Q: What is the target?

A: A DUF3870 domain-containing protein from an unclassified Clostridium, possibly just one domain of it. The binder is a nanobody.

Q: Here are the sequences, each numbered sequentially along its chain.

Target: MQYGKGTILVVGQAKPSREDAIYSLHGEFYISLVLEKESGKILNVECNTILHVTSDFVAEMFIGKSLRTDLELLEGEIRSRYFAMTQKPLIACMKDAYNRYMMVLEKERRL

Starting nanobody: QVQLVESGGGLVQAGGSLRLSCGASGTSFWLLMLGWYRQASGKQRELVASIIGDEYTEYADSVKGRFTISRDNAKNTVYLQMNSLKPEDTAVYYCKAIDPGEKGSVDYWGQGTQVTVSS

Backbone model:
Amino acid sequence: MQYGKGTILVVGQAKPSREDAIYSLHGEFYISLVLEKESGKILNVECNTILHVTSDFVAEMFIGKSLRTDLELLEGEIRSRYFAMTQKPLIACMKDAYNRYMMVLEKERRL
Amino acid sequence: QVQLVESGGGLVQAGGSLRLSCGASGTSFWLLMLGWYRQASGKQRELVASIIGDEYTEYADSVKGRFTISRDNAKNTVYLQMNSLKPEDTAVYYCKAIDPGEKGSVDYWGQGTQVTVSS
């Protein structure tokens, strides 16, 4: 694995629905994003879904997009293409990851 | 474009409370980092409180324990609950929103609302 010094990891978290098997195993739904820090470009993605095909599909939707500009596009893609009980948890996870990225950007801007 | 409108300012006696509101329009509210700043006469504008998401808050030392920032994404509104007010809290209070953009973050400011705390 060869991530340069200009990359960061952000992890978003949300609770899945109580009926989802992820809730029984983990209690929380996670998305890890490797980003180019300045552009917000997503280089890699992994979710703690039970089946690898699910996480791989999410990665395919996200890789190449930017947390700076593409969140509404990604939300639309999730709502139109990701049909699981974790749909709303995935959206919440993405927004939580975005919030953590915002903290990084704001800390570096300082007043 | 993001437009911010503050309300809830006014005259209050020391020890009293006020709640400021700031309504936002023009973009998806949940994307914004939100904050309250204040500027007393003859002084520089200073951070009072900020919030990212629902829970990631920051406060100036001078207001910790007395002021609470919160947001209501359904109403596109950020609030500042100000308790135990002191005369030194007298200032114009400004709402700020930060929207990250492709080439860098963009700041938006409201027009301000006056808070005056009498002794």
């Amino acid at each position: 694995m060869q991530y340069g010094k200009g990359t960061i990891l952000v992890v978003g978290q949300a609770k899945p629905s109580r009926e989802d098997a992820i809730y029984s195993l983990h209690g929380e739904f996670y998305i890890s994003l490797v980003l180019e820090k300045e552009s917000g470009k997503i280089l890699n993605v992994e979710c703690n879904t039970i089946l690898h095909v699910t996480s791989d599909f999410v990665a395919e939707m996200f890789i190449g997009k930017s947390l700076r500009t593409d969140l509404e596009l990604l939300e639309g893609e999730i709502r139109s293409r990701y049909f699981a009980m974790t749909q709303k948890p995935l959206i919440a996870c993405m927004k939580d990851a975005y919030n953590r990225y915002m903290m990084v950007l704001e800390k570096e801007r300082r007043l | 474009q993001v437009q911010l409108v503050e309300s809830g300012g006014g005259l209050v006696q020391a020890g009293g409370s006020l709640r400021l509101s700031c309504g936002a329009s023009g973009t998806s509210f949940w994307l914004l980092m939100l904050g309250w700043y204040r500027q007393a006469s003859g002084k520089q504008r200073e951070l009072v409180a900020s919030i990212i998401g629902d829970e990631y808050t920051e406060y100036a030392d001078s207001v910790k324990g007395r002021f609470t920032i919160s947001r209501d994404n359904a109403k596109n509104t950020v609030y500042l609950q100000m308790n135990s007010l002191k005369p030194e809290d007298t200032a114009v209070y400004y709402c700020k929103a930060i929207d990250p953009g492709e080439k860098g973050s963009v700041d938006y400011w409201g027009q301000g609302t006056q808070v005056t705390v009498s002794s």

Where is the site?

A: It is mostly helical, spanning target residues from Met94 to Arg110 and a neighboring stretch from Leu67 to Glu75. All structures and outcomes here are model predictions, untested by experiment. Each candidate is made from, and compared with, the best design so far, called the parent.

Q: Verdict on Y56N with K103R?

A: Detrimental, by prediction. The parent's Tyr56, in CDR2, hydrogen-bonds to target Asp96 and Arg100 and rests against Asn99 and Met103, while its Lys103, in CDR3, has no stable partner. Asparagine may fall short of the tyrosine's reach, but the candidate cannot be placed reliably, so the cause is uncertain.

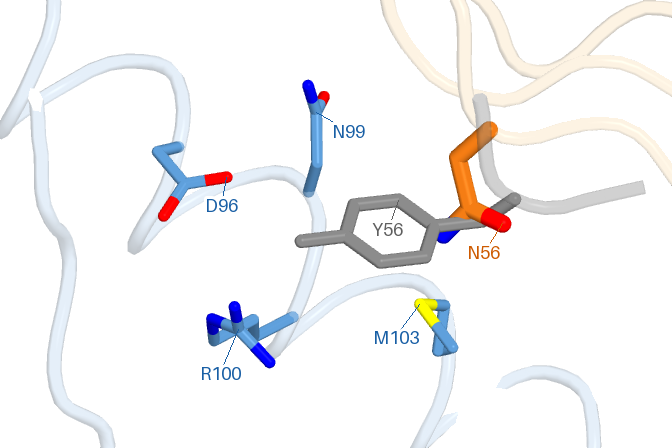
Y56N near target Asp96, Asn99, Arg100 and Met103, with the old side chain gray, the new one orange and target residues blue. The close-ups each come from a single predicted structure, whose polar contacts are dashed; the text counts only contacts that most of the models share.

Q: Should the candidate with M33Y, G101Y and D107Y bind worse than the parent?

A: Yes, far worse in the prediction. The parent's Met33, in CDR1, touches target Glu106. In CDR3, its Gly101 backbone hydrogen-bonds to target Arg68, and its Asp107 forms a salt bridge with target Arg109. The tyrosines add bulk and remove that charge pair, and no dependable binding geometry emerges.

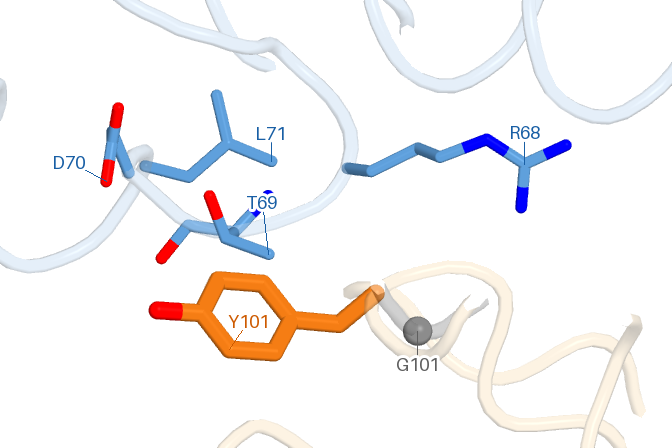
G101Y, laid onto the parent's pose, near target Arg68, Thr69, Asp70 and Leu71.

Q: Is it a worse binder after G101Y, E102T and G104D?

A: Yes, it is predicted to bind far worse, with no clear placement. Binder Glu102 originally lies against target Thr69, and both glycines sit by target Arg68. Glycine permits backbone turns that other residues resist, so these replacements may distort CDR3.

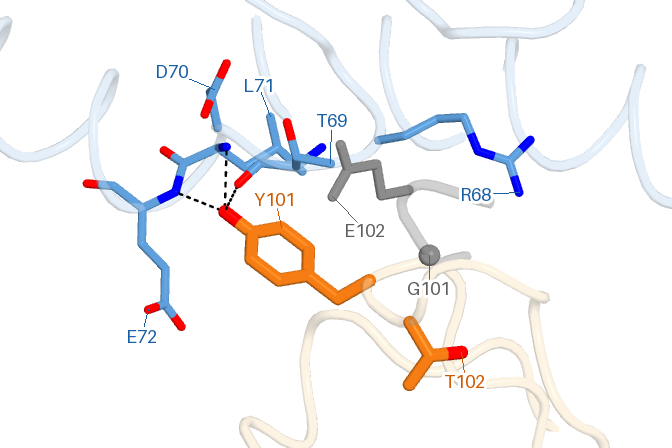
G101Y and E102T beside target residues Arg68 through Glu72.

Q: If I introduce M33F and G53S, does binding go down?

A: Yes, predicted binding drops sharply. The parent's Met33 meets target Glu106, and its Gly53, in CDR2, grazes target Asn99. Either a rigid ring or an added side chain could crowd the interface, but the modelled complex is too uncertain to tell.

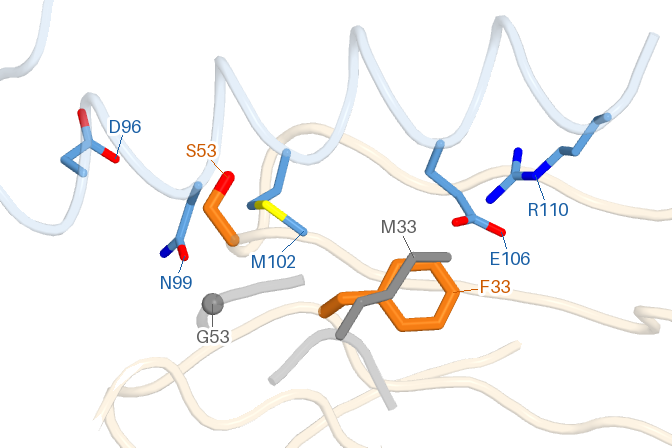
M33F and G53S near target Asn99, Met102 and Glu106.

Q: Does the candidate with G101P, G104S and D107N lose or gain affinity?

A: It loses much of its predicted affinity and has no trustworthy pose. Proline and serine restrict the binder's backbone beside target Arg68, while asparagine lacks the charge that pairs with target Arg109. Any of these could contribute.

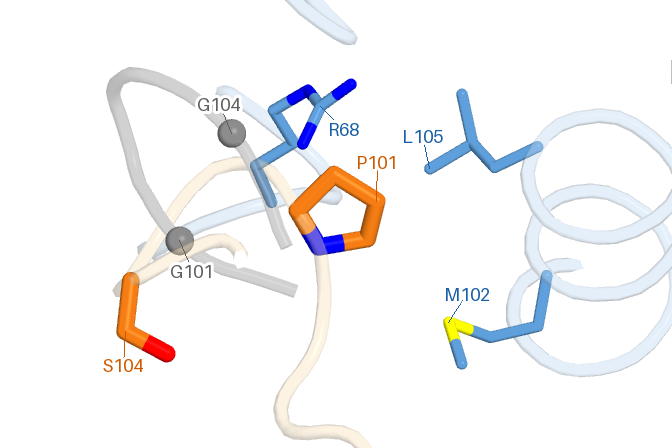
G101P and G104S, laid onto the parent's pose, near target Arg68, Met102 and Leu105.

Q: Verdict on L31Y with P100E?

A: Strongly detrimental in the model, which finds no convincing placement. The parent's Leu31, in CDR1, nestles against target Leu71 and Tyr98, with a backbone hydrogen bond to the latter. Its Pro100, in CDR3, touches target Tyr98 and Met102. Extra bulk and a charge plausibly suit this largely nonpolar patch poorly.

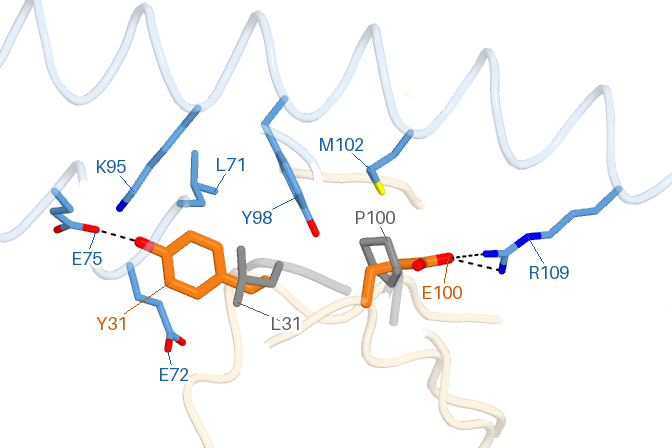
L31Y and P100E near target Leu71, Tyr98 and Met102.

Q: Should Y56R, I98L and D107Y make it bind worse than the parent?

A: Yes, far worse by prediction. The parent's Ile98, in CDR3, only skims target Met102, Glu106 and Arg109. The other edits replace Tyr56, which bonds to target Asp96 and Arg100, and Asp107, the partner of target Arg109. Those losses may matter, though the new contacts remain unresolved.

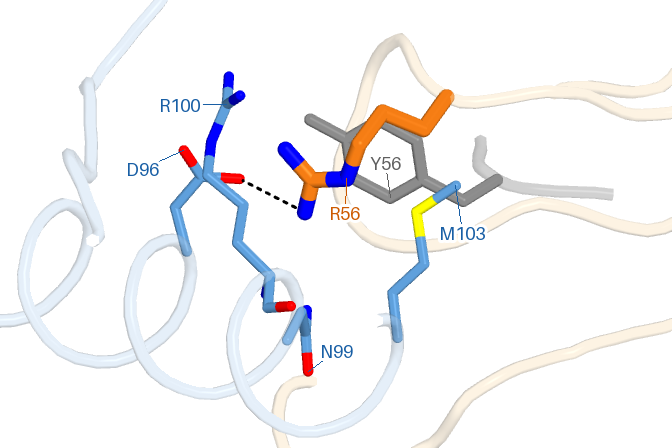
Y56R near target Asp96, Asn99, Arg100 and Met103.

Q: Is it a worse binder after W30D and S105Q?

A: Yes, it is expected to bind far worse, and its position is uncertain. The parent's Trp30, in CDR1, covers target Leu71 and Lys95, and its Ser105, in CDR3, touches target Arg109. A small, charged aspartate probably cannot replace that broad ring, although the glutamine could also contribute.

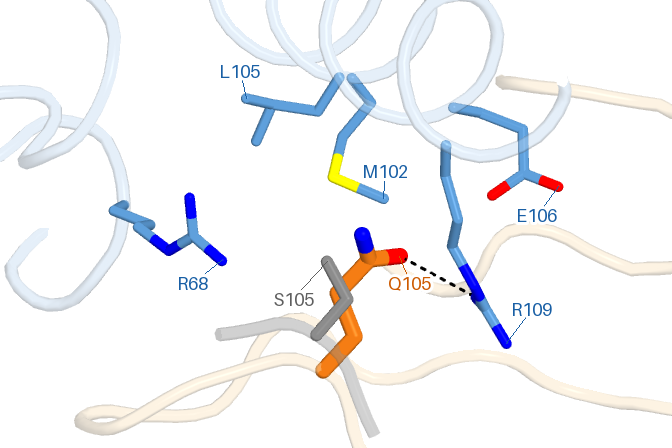
S105Q near target Arg68, Met102, Leu105, Glu106 and Arg109.

Q: If I introduce S28A and P100L, does binding go down?

A: No, predicted binding goes up, and this becomes the parent. Binder Leu100 keeps proline's contacts with target Tyr98 and Met102 and also reaches Tyr101 and Leu105. In CDR1, Ala28 gives up serine's hydrogen bond to target Glu72. Fuller hydrophobic contact is the likely benefit, though neither edit appears alone.

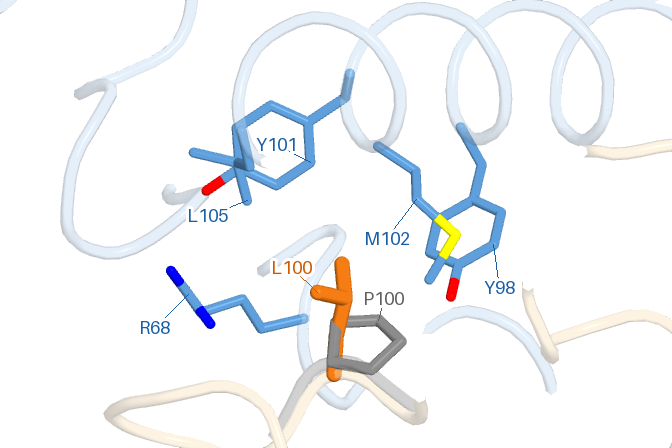
P100L among target Arg68, Tyr98, Tyr101, Met102 and Leu105.

Q: Does the candidate with S50Y and I98Y lose or gain affinity?

A: It loses predicted affinity. Binder Tyr50, in CDR2, leans on target Arg110, and binder Tyr98 on target Met102 and Arg109, where the old side chains made only glancing contact. More contact evidently need not help, and these contacts do not explain the loss.

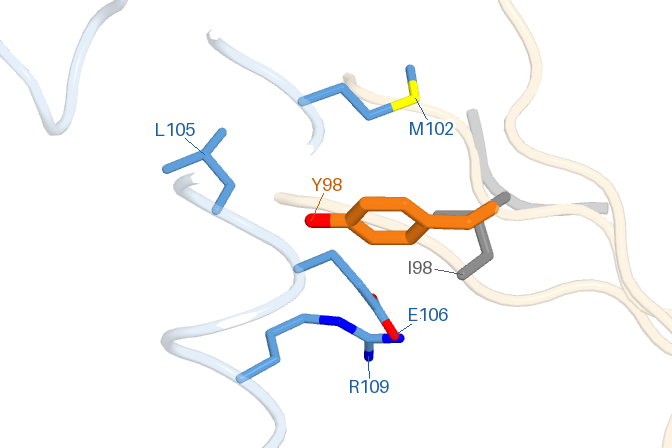
I98Y near target Met102, Leu105, Glu106 and Arg109.

Q: Verdict on I98A with S105F?

A: Beneficial in the prediction, so both carry forward. Binder Ser105 just brushes target Arg68 in this parent, whereas Phe105 spreads across target Met102, Leu105, Glu106 and Arg109. Binder Ala98 stays in light contact, perhaps leaving room for the ring. Target Arg68 gains contact with binder Leu100 and a hydrogen bond to the Gly104 backbone, while binder Glu102 eases away from target Thr69.

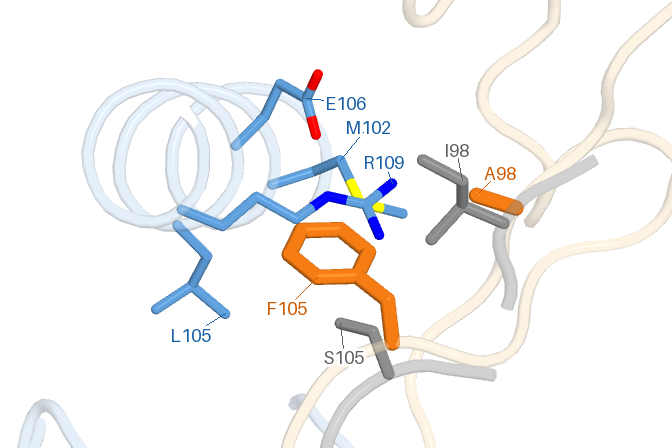
S105F and I98A near target Met102, Leu105, Glu106 and Arg109.

Q: Should the candidate with M33I and Y56N bind worse than the parent?

A: Yes, it is predicted to be worse. Binder Ile33 keeps methionine's contacts with target Met102 and Glu106, but Asn56 retains only target Met103, losing the hydrogen bonds to Asp96 and Arg100. Binder Leu100 and Phe105 also slip off target Met102, and Gly104 loses its bond to target Arg68. New contacts from binder Trp30 and Glu102 apparently do not compensate.

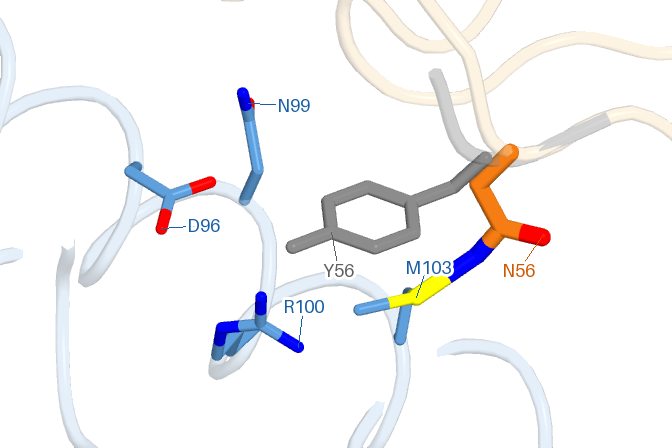
Y56N beside target Asp96, Asn99, Arg100 and Met103.

Q: Is it a worse binder after K103R and F105P?

A: Yes, the model has it binding far worse. Binder Pro105 keeps only target Arg109 from the ring's partners, and Arg103 loses lysine's faint touch on target Arg68. Binder Leu100 and Gly104 also release that arginine, and Tyr56 loses its bond to target Arg100. The missing ring and a stiffer loop are plausible causes.

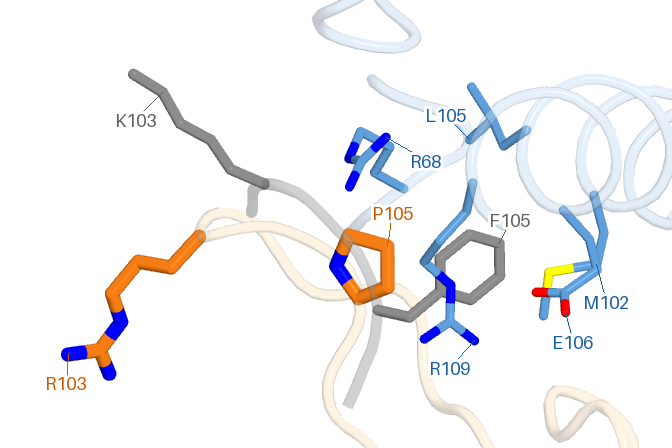
F105P and K103R near target Arg68, Met102, Leu105 and Arg109.

Q: If I introduce G101D and E102W, does binding go down?

A: Yes, it drops in the prediction. Binder Asp101 preserves the backbone bond to target Arg68, and Trp102 adds another where glutamate hardly made contact. However, binder Gly104 loses its own bond there, and Leu100 leaves target Tyr98. The loop may be shifting at the expense of its hydrophobic fit.

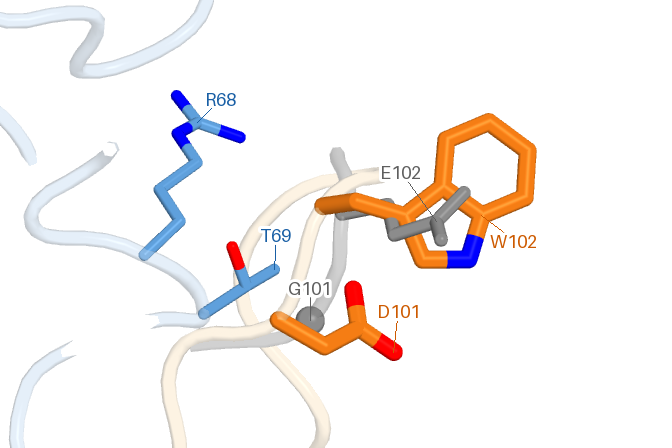
E102W and G101D beside target Arg68 and Thr69.

Q: Does the candidate with S50N, K103G and F105E lose or gain affinity?

A: It loses predicted affinity heavily and cannot be positioned reliably. The parent's Ser50 and Lys103 merely skim target Arg110 and Arg68, respectively. The likelier cause is trading binder Phe105 for a negative charge beside target Leu105 and Glu106, though that edit is not isolated.

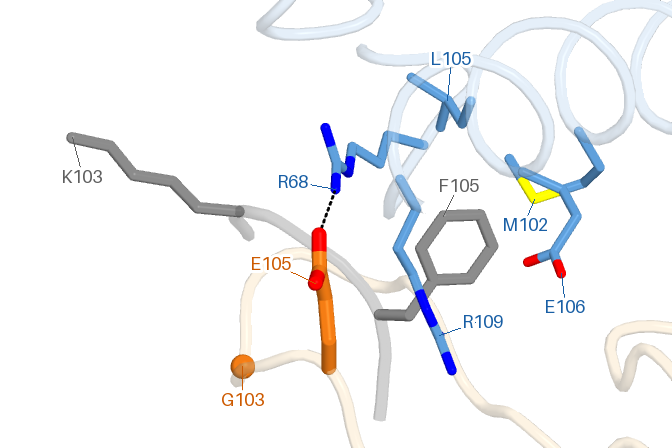
F105E and K103G near target Arg68, Leu105, Glu106 and Arg109.

Q: Verdict on M33I, Y56N and D99K?

A: Beneficial by prediction, making this the parent. Binder Ile33 again keeps target Met102 and Glu106, and Asn56 keeps only target Met103. Binder Trp30 gains target Tyr98, Leu31 gains target Glu72, and Phe105 leaves target Met102. Without D99K, the same pair weakens this candidate's parent, so that edit makes the difference. Yet binder Lys99, in CDR3, has no lasting target contact, where aspartate grazed Met102. It may act indirectly, through loop shape or overall charge.

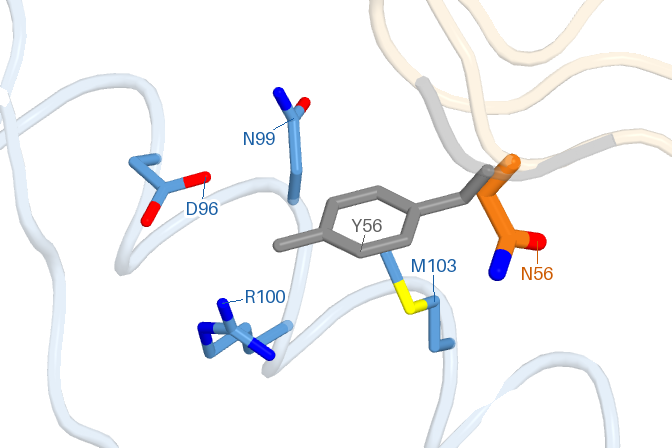
Y56N alongside target Asp96, Asn99, Arg100 and Met103.

Q: Should I52V, G53N and F105Y make it bind worse than the parent?

A: Yes, far worse as modelled. In CDR2, the shorter Val52 only grazes target Asn99, Met102, Met103 and Glu106, which isoleucine fits against, and Asn53 adds little. Binder Tyr105 hydrogen-bonds to target Glu106 but leaves target Leu105. Binder Leu100 loses target Tyr98, and the Asp107 salt bridge breaks. The new hydrogen bond seems poor compensation.

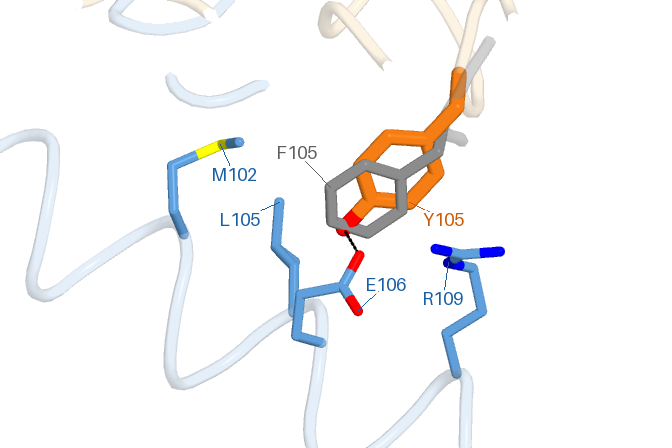
F105Y near target Met102, Leu105, Glu106 and Arg109.

Q: Is it a worse binder after A28Y and L100F?

A: Yes, it is predicted to bind far worse. Binder Tyr28 settles against target Glu72, which alanine only brushed, and hydrogen-bonds to Glu75. But binder Phe100 loses leucine's contacts with target Tyr98 and Tyr101, and binder Leu31, Ile52 and Gly104 each lose a contact too. The flat ring may fit less well than branched leucine, though Tyr28 could share the blame.

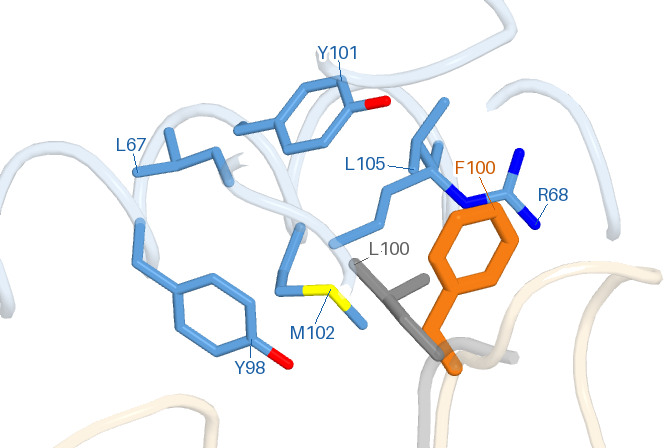
L100F among target Arg68, Tyr98, Tyr101, Met102 and Leu105.

Q: Which design is best overall?

A: The one carrying S28A, M33I, Y56N, I98A, D99K, P100L and S105F. It is predicted to bind far better than the start, with a confidently modelled interface.

Its sequence is: QVQLVESGGGLVQAGGSLRLSCGASGTAFWLLILGWYRQASGKQRELVASIIGDENTEYADSVKGRFTISRDNAKNTVYLQMNSLKPEDTAVYYCKAAKLGEKGFVDYWGQGTQVTVSS

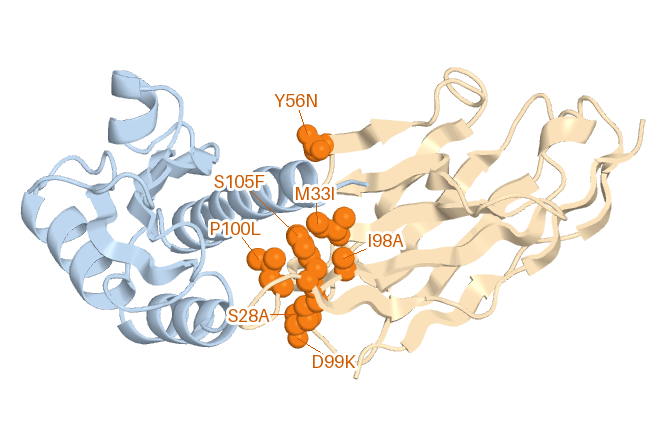
The final complex, with the target pale blue, the binder pale orange and side chains that differ from the start as orange spheres.

Q: What does this target want from a binder?

A: The predictions favor closely fitted hydrophobic side chains along its helices. Binder Leu100 fits against target Tyr98, Tyr101, Met102 and Leu105, and binder Phe105 covers target Leu105, Glu106 and Arg109. Binder Trp30 and Leu31 cover target Leu71 and Tyr98, while binder Ile33 and Ile52 meet target Met102 and Glu106.

The target's arginines take polar partners from the binder: the Gly101 and Gly104 backbones for Arg68, Asp107 for Arg109, and Glu58 for Arg110. The predictions also favor a small binder residue at 98, and lysine at 99 alongside Ile33 and Asn56.

They disfavor aromatic rings at binder positions 33 and 100, charges in place of the hydrophobic anchors, and replacing the CDR3 glycines or Asp107. Since these edits all come in combinations, the advice on any single position remains an inference.